# Fitting a minibinder to PtsN

How can a small protein cover a greasy patch while accommodating the charged and polar groups around it? Burying hydrocarbon is favorable, but stripping water from a charge is costly unless a partner takes its place. This site on PtsN, the PTS IIA-like nitrogen-regulatory protein from Sebaldella, poses that problem to a 69-residue minibinder. All structures and binding effects here are a prediction model's plausible guesses, not measurements.

Target: MAIIENLDKKYIFLHRDFGNKEDVFHFINGILLEDGYVTEEYLPKVLERENTFPTGMELEKINVAIPHIDSKYILKENLFVITSKKGIEFNNAENNGEKLNVKIIFGLLIREHNTHINFLVKLIELFQENDKLEQILESSDKDEVIKILKDVLK

Starting binder: MSERARRLEEVLARLDEYSAGVFEEPESERVKEKVARYFEENPTPEIPEVQFSHALELALLSDARERRQ

Predicted starting complex, target first:
């Protein structure tokens, strides 16, 4: 997959603090829009998606989120990763009324449907591996995170 | 064709498109069943792309948990 082959340290943000998920999306939208990855609709649409069909996933030790939106708002494919030791509040995908403290965000910019499901399958397999999620969360080294992701998502 | 039957046909067609070359049987059948059940429980006149992704994400997470038990 081209996304995995082209992972870029510019879109890896380790140990960041945000007040809420809206602050996260304002932050990343500025970068993605400037670099030509998304249309101007990305920010309002990803916020709407998280309010209606949230992506927070409750896992055994470390909760994650996989925010993404309709392919028509994506101009170039990418993956962004944000880790937060304090965590960021997201809604639970399995129960929208429930809040989760999410410590790793995997933001997906997908244009092709086959790429989407293949990537989701591999990503959800990673979510079952608590030790690898702990390595990603604890890492201060973007190259280490990229190596882990390339190995798991290949 | 009834609206329910048309909706189910749309779900299955999208799953076939999305899953081409990704799943083996029986994994394909387990995921298809879970997504179809989601839309039986959450009927909609048209299926938005994000809602389809949501249903797929839930199905994949559920299947992965069941396989690990």
């Amino acid at each position: 997959m081209a996304i995995i082959e082209n992972l870029d340290k510019k879109y890896i943000f380790l140990h960041r603090d945000f007040g809420n998920k809206e602050d996260v999306f304002h932050f990343i939208n500025g970068i993605l829009l400037e670099d030509g990855y998304v249309t101007e609709e990305y920010l309002p649409k990803v916020l709407e998606r998280e309010n209606t069909f949230p992506t927070g996933m409750e896992l055994e030790k470390i909760n994650v989120a996989i925010p993404h939106i309709d392919s028509k708002y994506i101009l170039k494919e990418n993956l962004f990763v944000i880790t937060s030791k304090k965590g960021i509040e997201f809604n639970n995908a399995e129960n929208n009324g429930e809040k989760l403290n999410v410590k790793i965000i995997f933001g997906l910019l997908i244009r092709e449907h086959n790429t989407h499901i293949n990537f989701l399958v591999k990503l959800i397999e990673l979510f079952q591996e608590n030790d690898k999620l702990e390595q990603i969360l604890e890492s201060s080294d973007k190259d280490e995170v990229i190596k882990i992701l390339k190995d798991v998502l290949k | 064709m009834s609206e329910r039957a048309r909706r189910l046909e749309e779900v299955l067609a999208r799953l076939d498109e999305y899953s081409a070359g990704v799943f083996e049987e029986p994994e394909s059948e387990r995921v298809k069943e879970k997504v179809a059940r989601y839309f039986e429980e959450n009927p909609t006149p048209e299926i938005p792309e994000v809602q389809f992704s949501h249903a797929l994400e839930l199905a994949l997470l559920s299947d992965a948990r069941e396989r690990r038990q």

Initially, binder helix 4 makes most of the contacts, from target Asp70 and Phe53, across Ile117, Leu120, Val121 and Ile124, to Gln128. Helix 2 rests near target His113 and Ile117. Each step edits the parent, the best binder so far.

## Step 1

How does a variant with glutamate 17 to arginine, leucine 56 to lysine and leucine 61 to isoleucine stack up against the parent? Far behind in predicted binding.

No reliable bound arrangement emerges. Binder Leu56 ordinarily rests on target Ile117 and Leu120, so burying a charge there is a plausible culprit, though the edits are not separated.

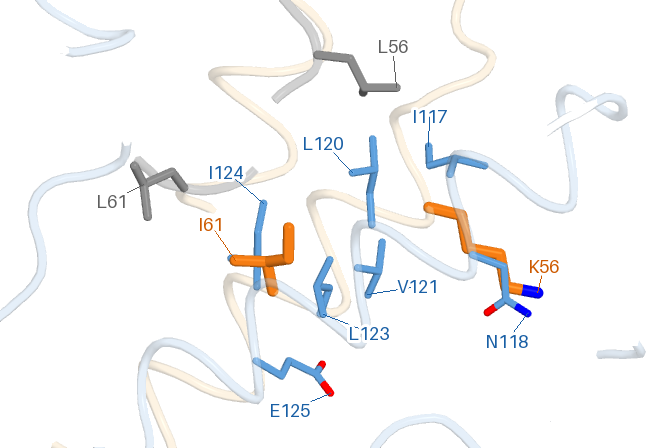
Leucine 56 to lysine and leucine 61 to isoleucine, overlaid on the parent's pose, with old side chains gray, new ones orange and target residues, including Ile117 and Leu120, blue. Throughout, dashed lines are the polar contacts of just the one model drawn; only those that persist from model to model count as bonds in the text.

## Step 2

What do proline 26 to isoleucine, glutamate 57 to aspartate and leucine 58 to methionine do to affinity? Predicted affinity increases, and all three are carried forward.

The binder's loop gains a hydrophobic contact, Ile26 against target Ile117. The shorter Asp57 keeps the salt bridge to target Arg49 and hydrogen bond to His68, while binder Met58 still covers target Ala93 and Glu94. Neighboring contacts also shift, and no single edit can claim the gain.

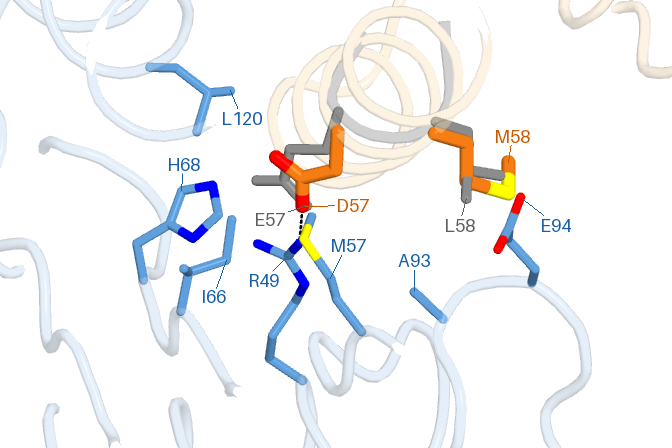
Glutamate 57 to aspartate and leucine 58 to methionine, beside target Arg49, His68, Ala93 and Glu94.

## Step 3

Does leucine 61 to tyrosine weaken or strengthen binding? It weakens it, by prediction.

This helix 4 side chain still touches target Met57 and now reaches Ile124. However, binder Asp57 loses target Met57, and binder Arg65 loses its hydrogen bond to the target's Glu58 backbone. The bulky ring may displace its neighbors.

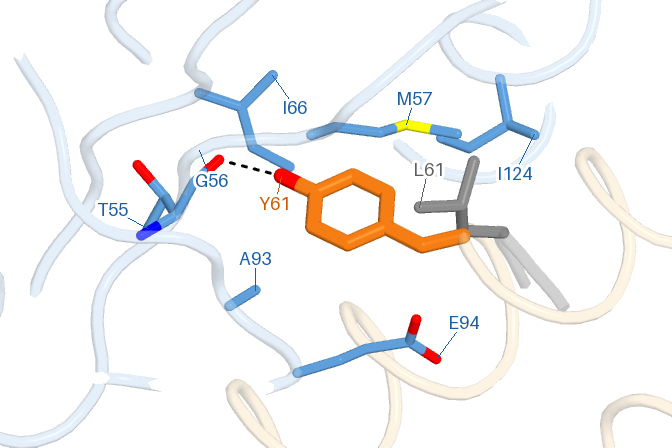
Leucine 61 to tyrosine, near target Met57 and Ile124.

## Step 4

Would you expect glutamate 10 to alanine, valine 22 to threonine and methionine 58 to leucine to help? No, they are predicted to hinder engagement.

Binder position 10, in helix 1, has no lasting target contact, and position 58 keeps its partners. Position 22 trades packing against target Asn114 for a hydrogen bond to His113, which may not repay the cost of dehydrating a hydroxyl.

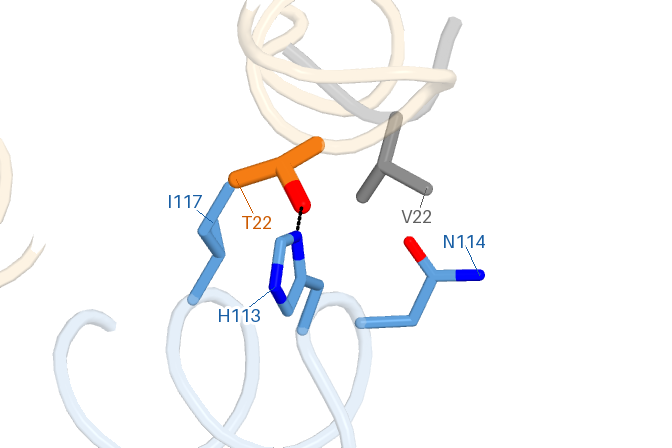
Valine 22 to threonine, beside target His113, Asn114 and Ile117.

## Step 5

Is a variant with tyrosine 18 to glutamine, histidine 54 to leucine and methionine 58 to tyrosine worse than the parent? Yes, its computed binding is far worse.

Binder Leu54 preserves histidine's contacts, but Gln18 leaves target His113, and binder Tyr58 loses target Ala93. Hydrogen bonds to target Asp70 and Ser71 also disappear, suggesting a widely disturbed fit.

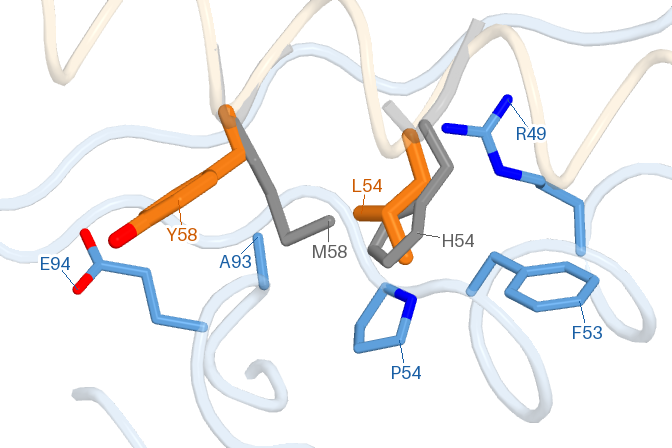
Histidine 54 to leucine and methionine 58 to tyrosine, near target Phe53, Ala93 and Glu94.

## Step 6

Where do serine 19 to proline, phenylalanine 52 to leucine and arginine 68 to leucine leave the binder? Behind the parent in modelled binding.

The smaller Leu52 no longer reaches target Ile117. Binder Leu68 touches target Glu125 and Gln128 but gives up arginine's hydrogen bond. Proline may also distort helix 2, whose Tyr18 and Val22 both lose contacts.

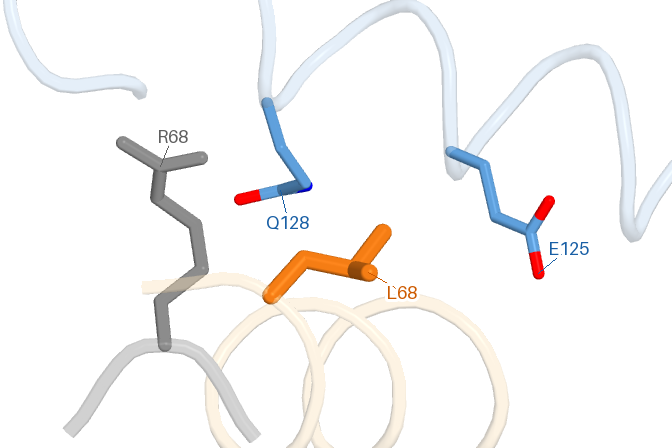
Arginine 68 to leucine, beside target Glu125 and Gln128.

## Step 7

How does affinity respond to isoleucine 26 to tyrosine, glutamate 49 to serine and phenylalanine 52 to tyrosine? Predicted affinity falls sharply.

Binder Ser49 replaces a like-charge pairing with target Asp70 by a hydrogen bond, which sounds attractive. Yet glutamate's bonds to target Ser71 vanish, as do binder Val50's backbone bond to Asp70 and position 52's contact with target Ile117. These losses may outweigh binder Tyr26's added reach to target Val121.

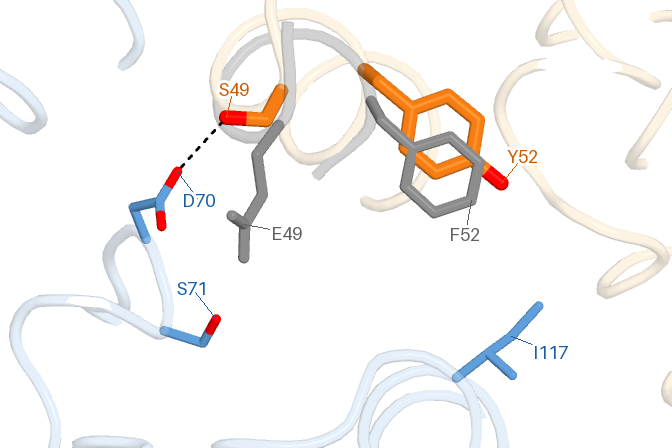
Glutamate 49 to serine and phenylalanine 52 to tyrosine, with target Asp70, Ser71 and Ile117.

## Step 8

Do glutamate 49 to glutamine, alanine 64 to arginine and arginine 67 to histidine weaken or strengthen binding? They greatly weaken modelled binding.

Binder Arg64 adds contact with target Ile124, but binder Gln49 lacks the bonds to target Ser71, and position 67 loses its salt bridge to target Glu125. Helix 2 and the loop shed contacts too, so blame cannot be localized.

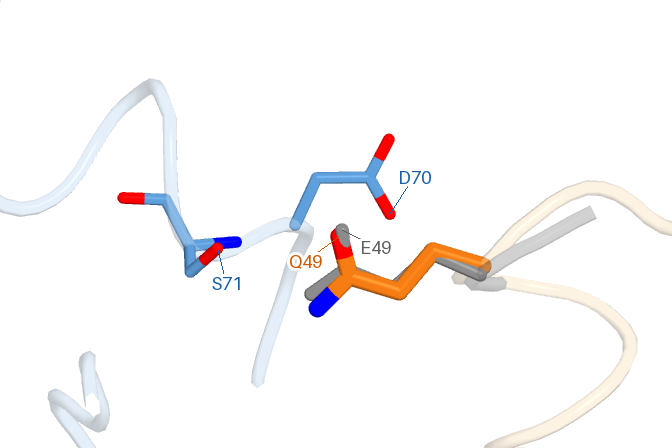
Glutamate 49 to glutamine, beside target Asp70 and Ser71.

## Step 9

Should valine 50 to methionine, leucine 61 to methionine and arginine 68 to glutamate help the binder engage? No, they are expected to hinder it.

Both methionines retain the existing contacts. Binder Glu68 loses the hydrogen bond to the target's Gln128 backbone, and neighboring Arg67 loses target Glu125. Reversing a charge near that acidic residue may be unfavorable.

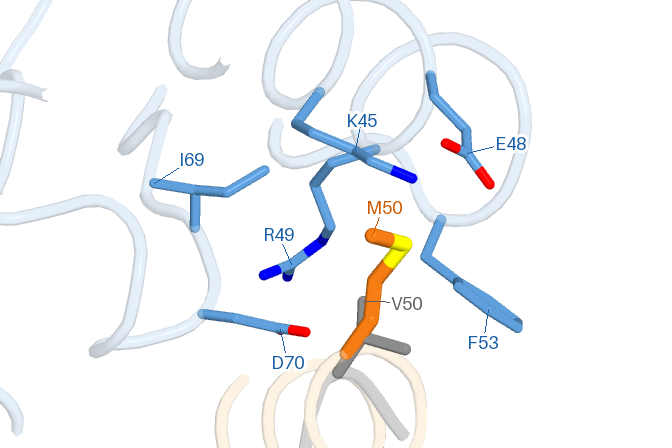
Valine 50 to methionine, near target Arg49, Phe53 and Asp70.

## Step 10

Is the aspartate 57 to glutamine variant worse at binding? No, it is predicted to be about equivalent, and the parent stays.

Glutamine gives up the salt bridge to target Arg49 and the bond to His68, but hydrogen-bonds to the target's Thr55 backbone and nestles against Ile66. The new contacts may offset the old.

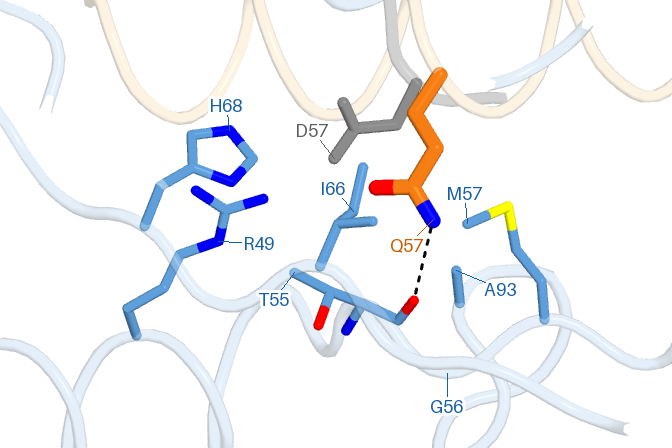
Aspartate 57 to glutamine, among target Arg49, Thr55, Ile66 and His68.

## Step 11

How does a variant with serine 19 to arginine, glutamate 49 to lysine and arginine 68 to aspartate compare? It trails the parent in predicted binding.

Binder Arg19 and Lys49 both form salt bridges with target Asp70. Meanwhile, position 49's bonds to target Ser71 and binder Val50's backbone bond disappear, and binder Asp68 only grazes target Gln128. Exposed charge pairs may be too weak to compensate.

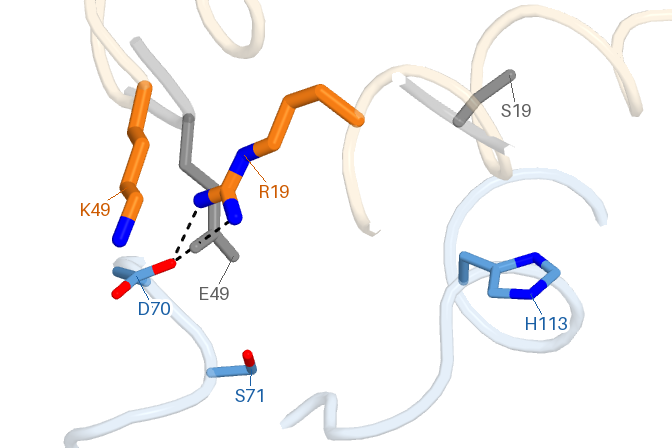
Glutamate 49 to lysine and serine 19 to arginine, near target Asp70, Ser71 and His113.

## Step 12

What is the effect of aspartate 57 to serine on affinity? None is discernible in the prediction, so aspartate stays.

Serine merely brushes the target, without the bonds to its Arg49 and His68. Together with the glutamine result, this suggests that the salt bridge contributes little net benefit, perhaps because dehydrating the charges costs what pairing them earns.

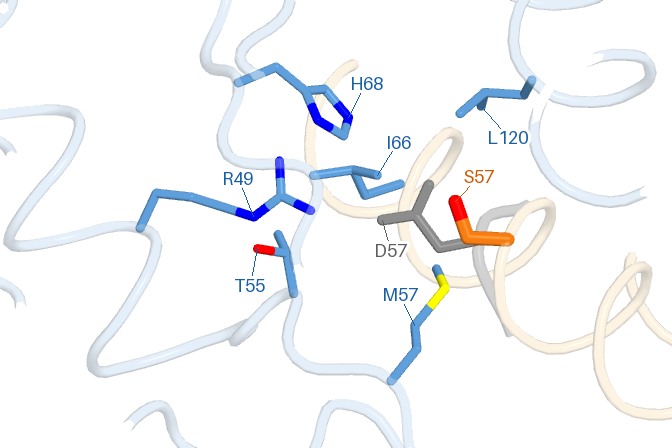
Aspartate 57 to serine, among target Arg49, Met57, Ile66 and His68.

## Step 13

Is binding strengthened or weakened by valine 22 to leucine, valine 50 to alanine and arginine 67 to tryptophan? Weakened, the model predicts.

Binder Leu22 exchanges target Ile117 for His113. The smaller Ala50 keeps its backbone bond but loses packing against target Arg49, and binder Trp67 finds nothing to replace the salt bridge. Any of these could contribute.

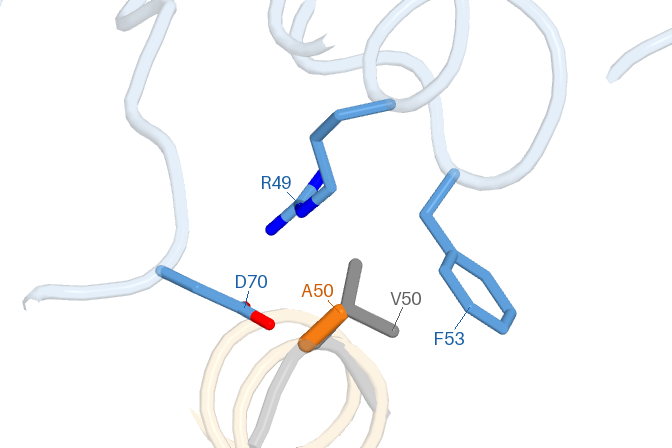
Valine 50 to alanine, beside target Arg49, Phe53 and Asp70.

## Step 14

Would you expect leucine 60 to isoleucine to help? No, modelled engagement seems unaffected, and leucine stays.

Both isomers sit against target Leu120, Val121 and Ile124. Despite minor contact losses elsewhere, this hydrophobic patch apparently accepts either branching pattern.

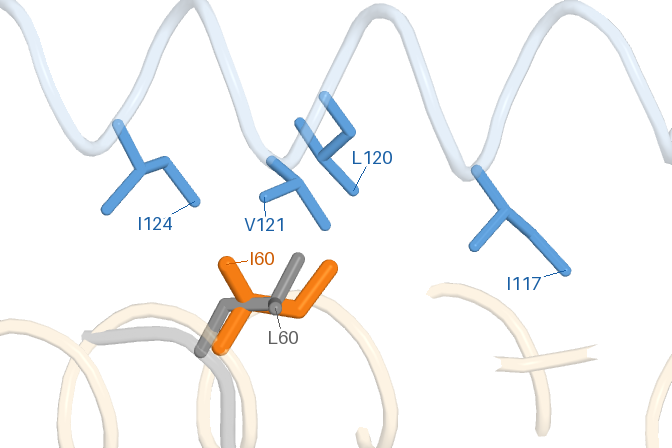
Leucine 60 to isoleucine, with target Leu120, Val121 and Ile124.

## Step 15

Is the glycine 21 to leucine variant worse than the parent? No, it is predicted to bind better and becomes the new parent.

Glycine makes no lasting contact, whereas leucine leans on target His113. Binder Tyr18 gains contacts with target Ser71 and Glu112 and a hydrogen bond to His116, although binder Val22 and Phe52 lose some packing. Leucine probably adds buried surface and may steady helix 2, since glycine favors helices poorly.

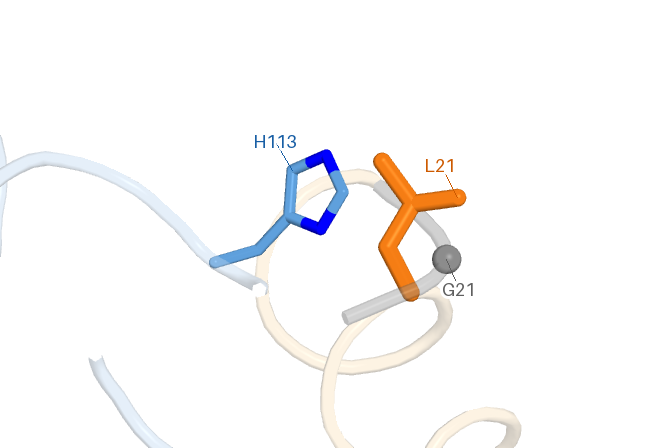
Glycine 21 to leucine beside target His113, with the two binders overlaid.

## Step 16

How does arginine 67 to alanine stack up against the parent? Roughly level in computed binding, so arginine stays.

Alanine removes the salt bridge to target Glu125 with no other change in contacts. That pair, near the end of helix 4, seems dispensable, perhaps because water screens it.

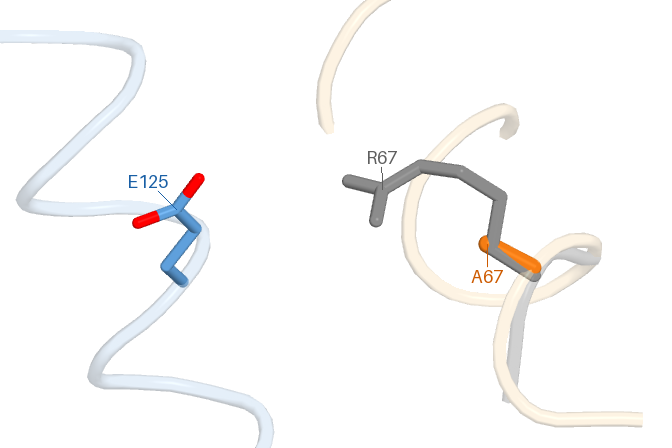
Arginine 67 to alanine, beside target Glu125.

## Step 17

What happens to affinity with tyrosine 18 to leucine, glutamate 49 to isoleucine and arginine 65 to glutamate? It is predicted to drop steeply.

The variant has no dependable placement, so we can only reason from the parent. The hydrocarbon side chains cannot reproduce the hydrogen bonds to target His116 and Ser71, and binder Glu65 could repel target Glu94, arginine's former partner.

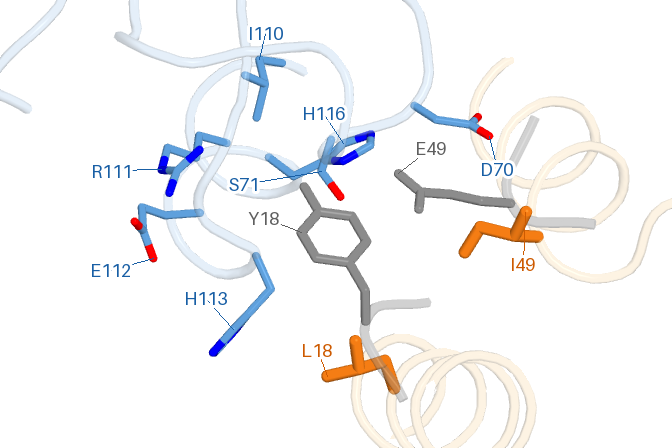
Tyrosine 18 to leucine and glutamate 49 to isoleucine, overlaid on the parent's pose near target Asp70, Ser71, His113 and His116.

## What this target wants

The best design comes from step 15 and is predicted to bind far better than the start, with a confidently modelled interface. It carries glycine 21 to leucine, proline 26 to isoleucine, glutamate 57 to aspartate and leucine 58 to methionine.

Final binder: MSERARRLEEVLARLDEYSALVFEEIESERVKEKVARYFEENPTPEIPEVQFSHALDMALLSDARERRQ

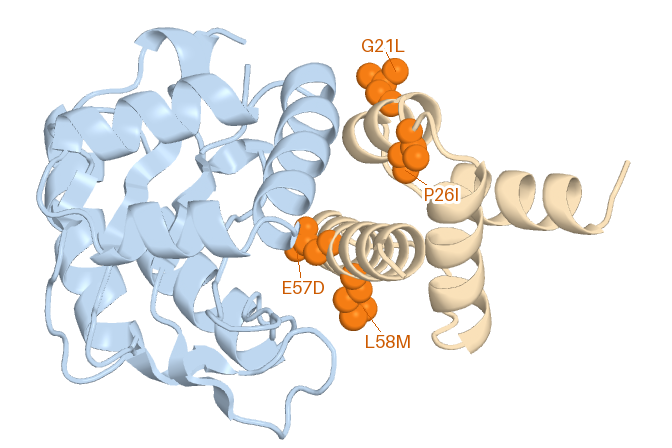
The final complex, with the target pale blue, the binder pale orange and side chains that differ from the start as orange spheres.

The predictions favor an aliphatic center: binder Ile26, Leu56 and either leucine or isoleucine at 60 against the target's Ile117-to-Ile124 patch, with binder Leu61 on target Met57. Binder Val50, His54 and Met58 extend the packing over target Phe53 and Ala93. On helix 2, they favor Leu21 against target His113, the only isolated gain, alongside the binder's hydrogen-bonding aromatic Tyr18.

Around that center, favored designs keep binder Glu49 bonded to target Ser71, binder Arg65 paired with target Glu94, and binder Arg68 against target Gln128, though this evidence comes from combined edits. Binder position 57 accepts aspartate, glutamine or serine, and 67 accepts alanine.

The predictions argue against tyrosine at binder position 61 and, more tentatively, against charge at 56, proline within helix 2, acids at 65 or 68, and replacing Glu49 merely because it sits beside another acid.